The surface considered here is formed by helices, strands and connecting loops of the MmyB-like transcription regulator ligand binding domain-containing protein from Bifidobacterium. It mixes leucines and phenylalanines with polar and charged residues.

Target sequence: MEFQPMIHPRIHRTHPDIDQQDILEVWRNALVSAPVINSQGSRKVWLTLGFDGQGRLMELASVNDDARLWMVFHAMTPPSRKTLREFLTRGRD

The binder is a nanobody of 115 residues, with this starting sequence: EVQLVESGGGLVQTGDSLRLSCAASGSIDGYIAIAWFRQAPGKQRELVARVIRGGPPFYADFAKVRFTISRDTAKQTVYLQMSSLRPEDTAVYYCAVLLQGNGYWGQGTQVTVSS

Numbering is sequential along each chain, not by an antibody scheme. Target residues are always labelled as such, and all others belong to the binder, whose variable loops are CDR1, CDR2 and CDR3. Every structure and effect on binding described here is computed, not measured in a laboratory. Each step makes substitutions in the best design so far, called the reference.

Step 1 changes I to P at position 32 in CDR1, R to K at 50 and R to T at 53 in CDR2, and G to N at 103 in CDR3. The starting design has no reliable placement on the target, so the old residues have no assignable contacts. The variant's predicted binding underperforms the reference. Its placement is also uncertain, leaving no structural explanation.

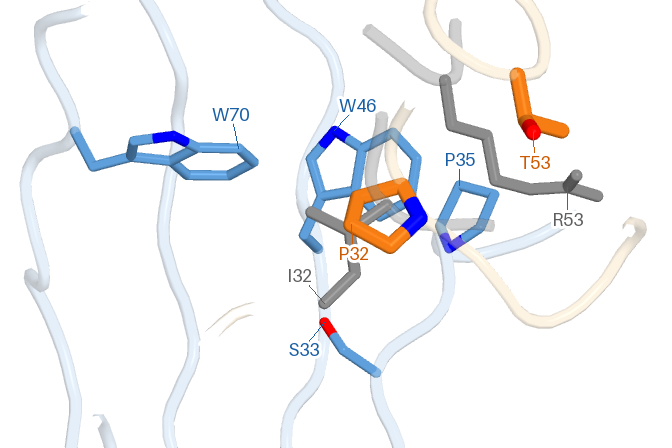
I to P at 32 and R to T at 53, with the old binder overlaid on the new pose, old side chains gray, new ones orange, and target S33, P35, W46 and W70 blue. These views use one predicted model apiece and draw its polar contacts as dashes; the description keeps to bonds found in a majority of the models.

Step 2 changes A to S at position 35 in CDR1, again with no known contacts. Put simply, the binder is predicted to stick less tightly. Serine adds a hydroxyl group, but without a dependable pose its effect cannot be traced.

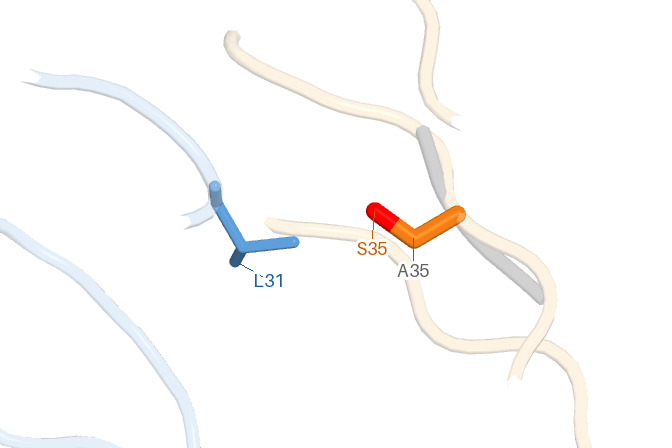
A to S at 35, with target L31.

Step 3 changes I to V at position 32, A to Y at 35, R to N at 53 and L to F at 98, still in the unplaced starting design. Introducing these substitutions decreases predicted affinity. No trustworthy complex emerges to show why.

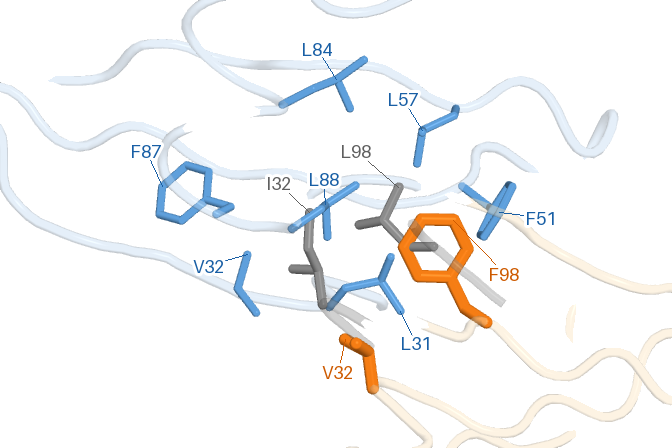
L to F at 98 and I to V at 32, with target L31, F51, L57 and L84.

Step 4 changes I to V at position 52, a CDR2 residue with no established partner. The variant's modelled binding outperforms the reference, and the substitution is carried forward. The binder now has a defined pose, with V52 against target V32. Valine is one carbon smaller than isoleucine and may fit this spot more easily.

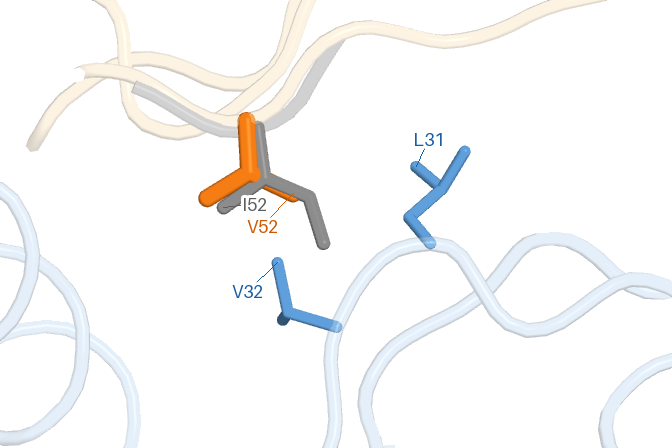
I to V at 52, with target L31 and V32.

Step 5 changes R to I at position 53, L to I at 98 and Q to K at 100. In the reference, R53 rests on target G91, L98 on target L49 and L57, and Q100 on target L88. The binder is predicted to stick far more tightly and becomes the new reference.

I53 stays on target G91, K100 only grazes target L84 and L88, and I98 adds target L31 and F51 to its partners. Elsewhere, I32 gains target L84, A35 gains target L31, and the R45 backbone hydrogen-bonds to target R28. Q44 leaves target G53, L47 leaves target N29, and R50 loses its hydrogen bond to the backbone of target A30. Isoleucine branches closer to the backbone than leucine and may fit the hydrophobic strands better at 98, although the credit belongs to the set.

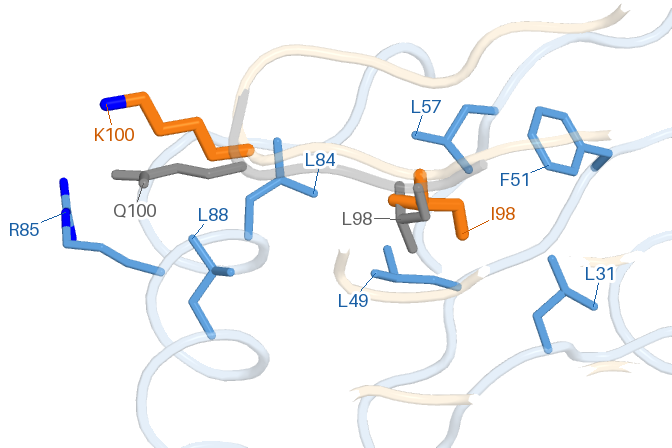
L to I at 98 and Q to K at 100, with target L31, L49, F51, L57 and L88.

Step 6 changes I to F at position 98, G to V at 101, N to I at 102 and G to W at 103. I98 sits among target L31, L49, F51 and L57. G101 brushes target L84, N102 target L57 and P78, and G103 target F51 and L57. These substitutions greatly decrease predicted affinity, and the binder can no longer be placed reliably. The added bulk may overcrowd CDR3 against the strands.

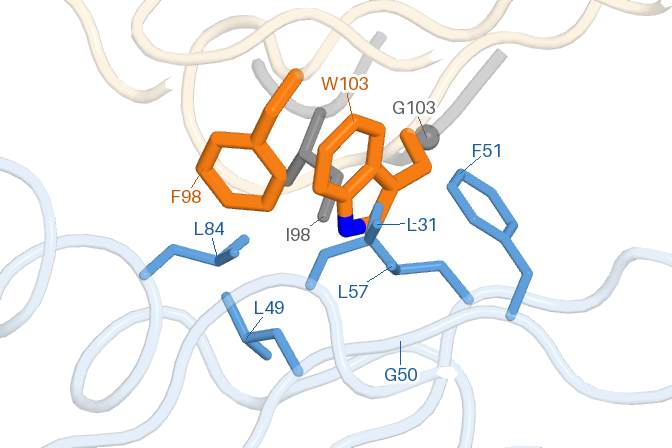
I to F at 98 and G to W at 103, overlaid on the earlier pose, with target L31, L49, F51 and L57.

Step 7 changes K to T at position 100, N to H at 102 and G to P at 103. The old residues make only light contact, collectively with target F51, L57, P78, L84 and L88. The variant's predicted binding falls far below the reference, with no dependable pose. Glycine allows backbone angles that proline forbids, so a distorted loop is one possible cause.

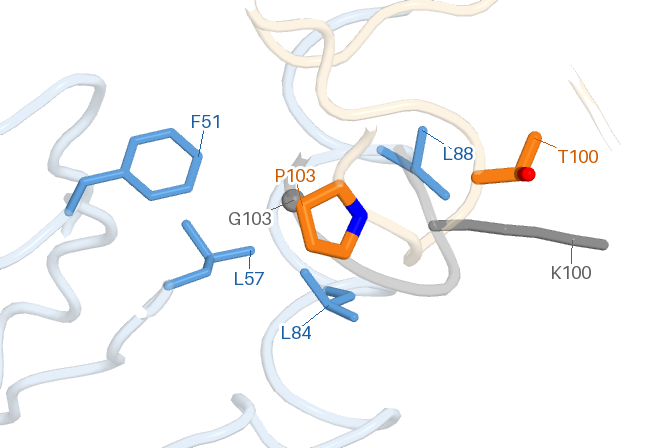
G to P at 103 and K to T at 100, with target F51, L57, L84 and L88.

Step 8 changes Y to F at position 31, I to F at 32 and F to W at 58. Y31 grazes target L88, I32 lies against target L84, F87 and L88, and F58 has no lasting contact. The binder is expected to stick about as before, so the reference stays.

F32 meets target V32, F87 and L88, while F31 and W58 find no steady partner. L47 regains target N29, but A35 and F37 lose target L31, and V52 loses target V32. The gains and losses may roughly cancel.

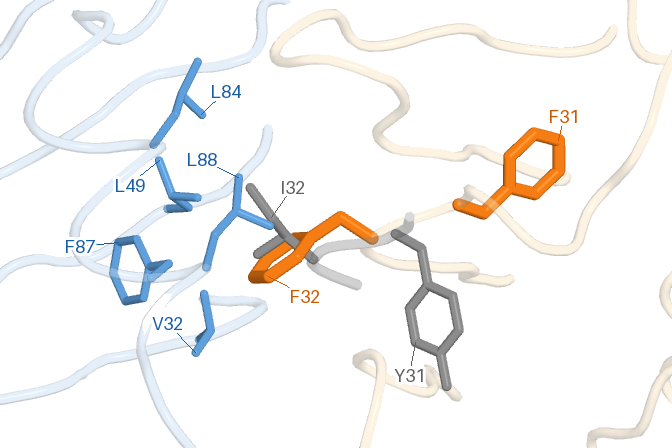
I to F at 32 and Y to F at 31, with target V32, L84, F87 and L88.

Step 9 changes A to P at position 35, G to L at 55, P to G at 56 and G to I at 101. A35 rests on target L31, G101 brushes target L84, and G55 and P56 make no consistent contact. Introducing these substitutions increases predicted affinity, and all are carried forward.

The new residues have the same contacts as the old. However, I32 now also reaches target V32 and L49, while F37 loses target L31. Moving prolines and glycines alters backbone freedom, so the benefit may come indirectly through loop shape.

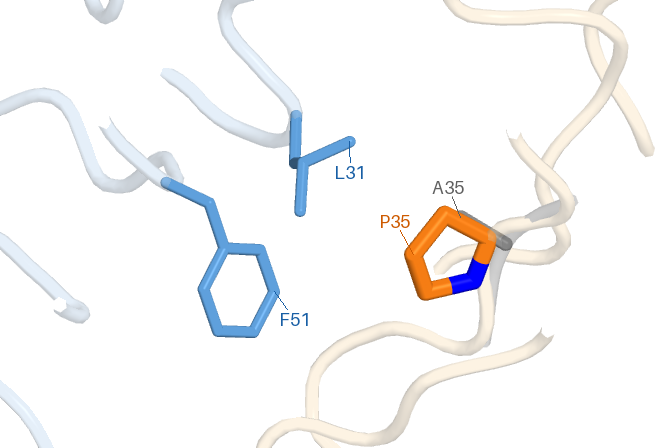
A to P at 35, with target L31 and F51.

Step 10 changes R to P at position 50, A to W at 96, V to M at 97 and G to R at 103. R50 lies against target L31 and hydrogen-bonds to its backbone. A96 presses on target F51, which V97 and G103 touch lightly. The variant's computed binding underperforms the reference by a wide margin, and its placement becomes uncertain. Proline cannot donate arginine's hydrogen bond, and the larger side chains probably crowd target F51.

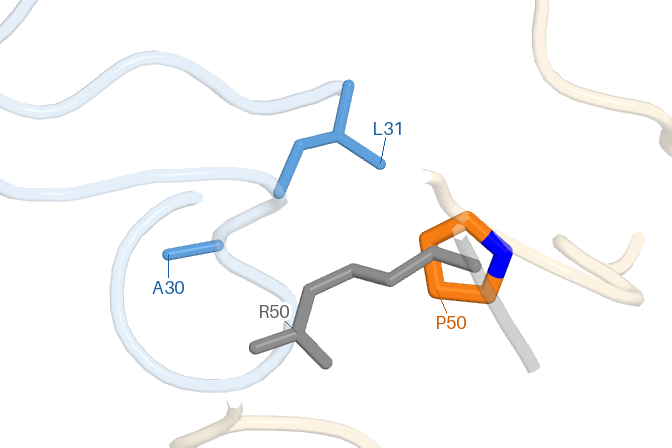
R to P at 50, with target A30 and L31.

Step 11 changes Y to F at position 31, P to A at 35, L to H at 99 and K to G at 100. In this reference, P35 packs against target L31 and K100 against target L88, while Y31 skims target L88 and L99 target L84. Put simply, the binder is predicted to stick less tightly.

A35 only grazes target L31, G100 only grazes target L84, and F31 and H99 have no steady partners. I32 loses target V32, L49 and F87. This thinner packing seems to outweigh F37 regaining target L31 and Q44 hydrogen-bonding to target E25.

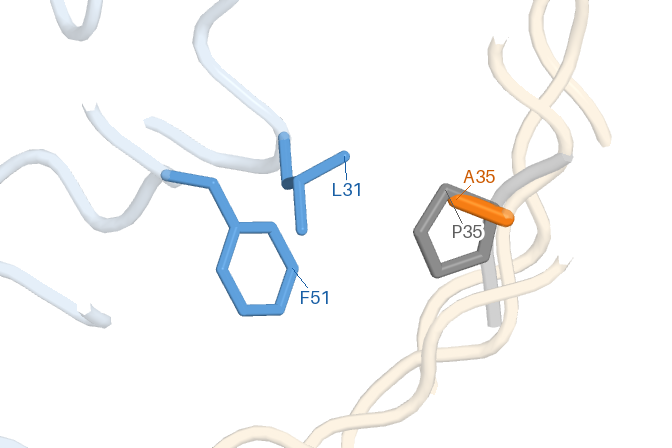
P to A at 35, with target L31 and F51.

Step 12 changes A to V at position 33, G to R at 54, I to V at 101 and N to F at 102. The old contacts are all light: A33 with target L31 and V32, G54 with target G91, I101 with target L84, and N102 with target L57, P78 and L84. These substitutions sharply decrease modelled affinity.

V33 now packs against target L31, V101 against target P78, P79, R81 and L84, and F102 against target P78. But R54 lies against target R92, bringing positive charges together, while I32 loses target V32, I53 target G91, and I98 target L31. Repulsion and disturbed central packing plausibly cost more than the new contacts supply.

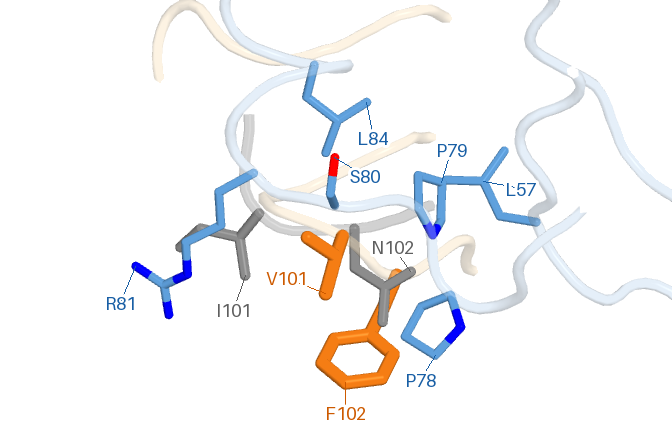
I to V at 101 and N to F at 102, with target P78, P79, R81 and L84.

Step 13 changes G to F at position 30, Y to T at 31, I to P at 32 and I to F at 98. G30 and Y31 brush target L88, I32 spans target V32, L49, L84, F87 and L88, and I98 spans target L31, L49, F51 and L57. The variant's predicted binding falls far short of the reference, and no reliable pose remains. Reshaping both broadly connected isoleucines at once probably disrupts the hydrophobic center.

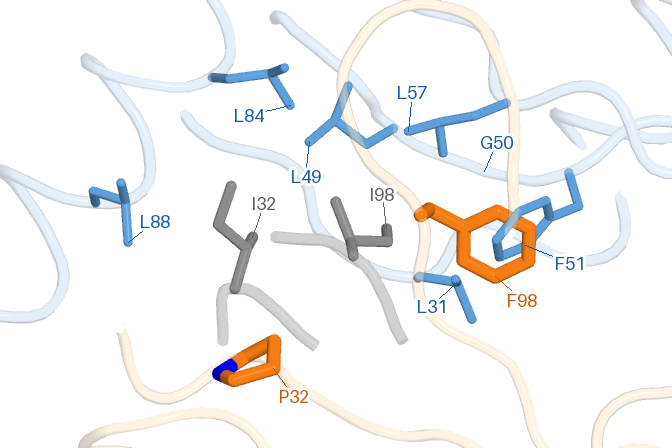
I to F at 98 and I to P at 32, overlaid on the earlier pose, with target L31, L49, F51 and L88.

Step 14 changes I to V at position 28, a CDR1 residue without a lasting target contact. The binder is predicted to stick much as before, and the reference is retained. V28 has no partner either, which likely explains the indifference.

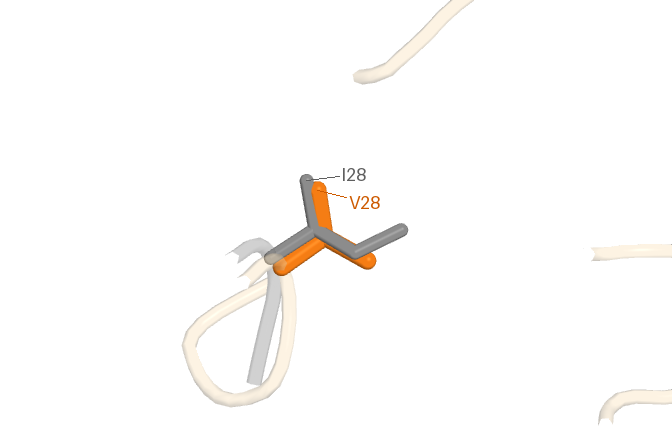
I to V at 28, with no target residue close enough to draw.

Step 15 changes Y to F at position 31, I to F at 32 and L to H at 99. Y31 skims target L88 and L99 target L84, while I32 bridges the target's strands and helix. Introducing these substitutions leaves predicted affinity about unchanged, and none is kept.

F32 retains isoleucine's partners, while F31 and H99 lack steady contact. The R45 backbone gains a hydrogen bond to target N29, but I53 loses target G91 and I98 loses target L49. Since F31 and H99 are tolerated here, the decline in step 11 more likely involves position 35 or 100.

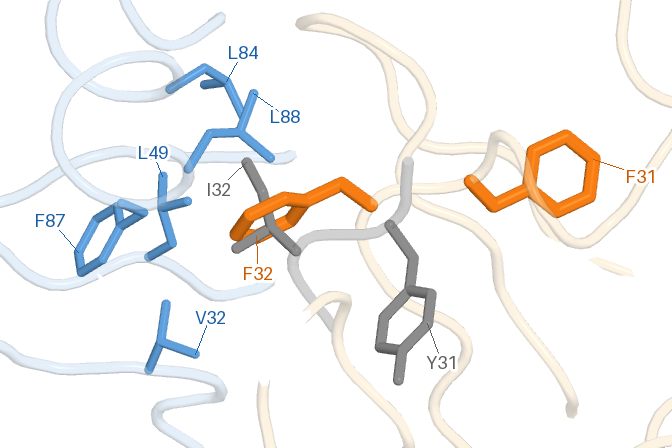
I to F at 32 and Y to F at 31, with target V32, L49, L84, F87 and L88.

Step 16 changes I to M at position 32, G to S at 54, L to I at 99 and G to A at 103. Alongside the broad packing of I32, G54 grazes target G91, L99 target L84, and G103 target F51 and L57. The variant's modelled binding greatly underperforms the reference, with no credible placement. Flexible methionine may pack less well, or the glycines may be needed for close approach; these causes cannot be separated.

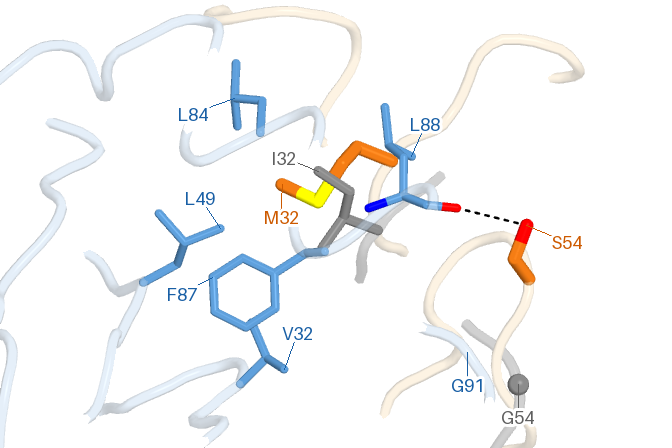
I to M at 32 and G to S at 54, with target V32, F87, L88 and G91.

Step 17 changes D to S at position 29, I to F at 32 and N to E at 102. D29 has no steady partner, I32 occupies its hydrophobic patch, and N102 brushes target L57, P78 and L84. Put simply, the binder is expected to stick about as before, and the reference stands.

F32 again covers the same patch, S29 remains free, and E102 grazes only target L57. Q44 gains hydrogen bonds to target E25 and R28, perhaps offsetting the loss of target G91 by I53 and of target L31 and L49 by I98.

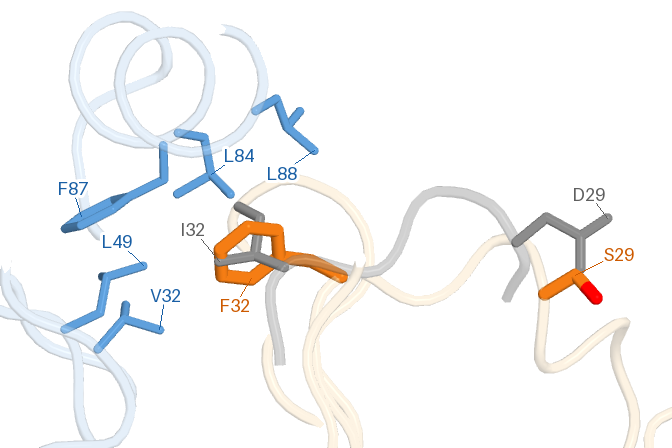
I to F at 32 and D to S at 29, with target V32, L49, L84, F87 and L88.

The best design is the reference from step 9, which differs from the start by P35, V52, I53, L55, G56, I98, K100 and I101. Its predicted binding is far better than the starting design's, and its interface is modelled with moderate confidence.

Final sequence: EVQLVESGGGLVQTGDSLRLSCAASGSIDGYIAIPWFRQAPGKQRELVARVVIGLGPFYADFAKVRFTISRDTAKQTVYLQMSSLRPEDTAVYYCAVILKINGYWGQGTQVTVSS

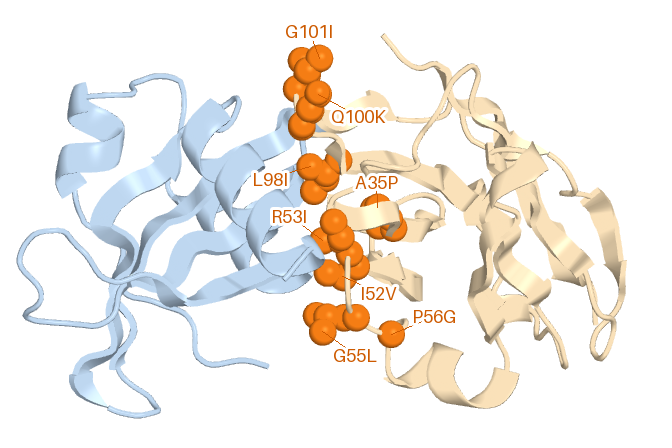
The final complex, with the target pale blue, the binder pale orange, and side chains that differ from the start as orange spheres.

The predictions favor a binder that covers this target's hydrophobic surface with closely fitted side chains. Isoleucine at 98 lies on target L31, L49, F51 and L57. Isoleucine at 32 joins target V32 and L49 to the helix bearing target L84, F87 and L88, and phenylalanine there is tolerated. Valine at 52, against target V32, is the only improvement isolated by a single substitution. P35 on target L31, I53 on target L88 and G91, and K100 on target L88 extend the packing, while F37, A96 and W105 surround target F51. Hydrogen bonds link R50 and W105 to the backbone of target L31 and G55, and the backbones of R45 and L47 to target R28 and N29.

The predictions disfavor phenylalanine at 98, proline at 32 or 50, added bulk beside target F51, and positive charge at 54 near target R92. Every variant that replaces G103 also fares worse. These warnings all come from combined substitutions, but together they favor small residues at 96 and 103, with branched hydrophobic side chains at 32, 52 and 98.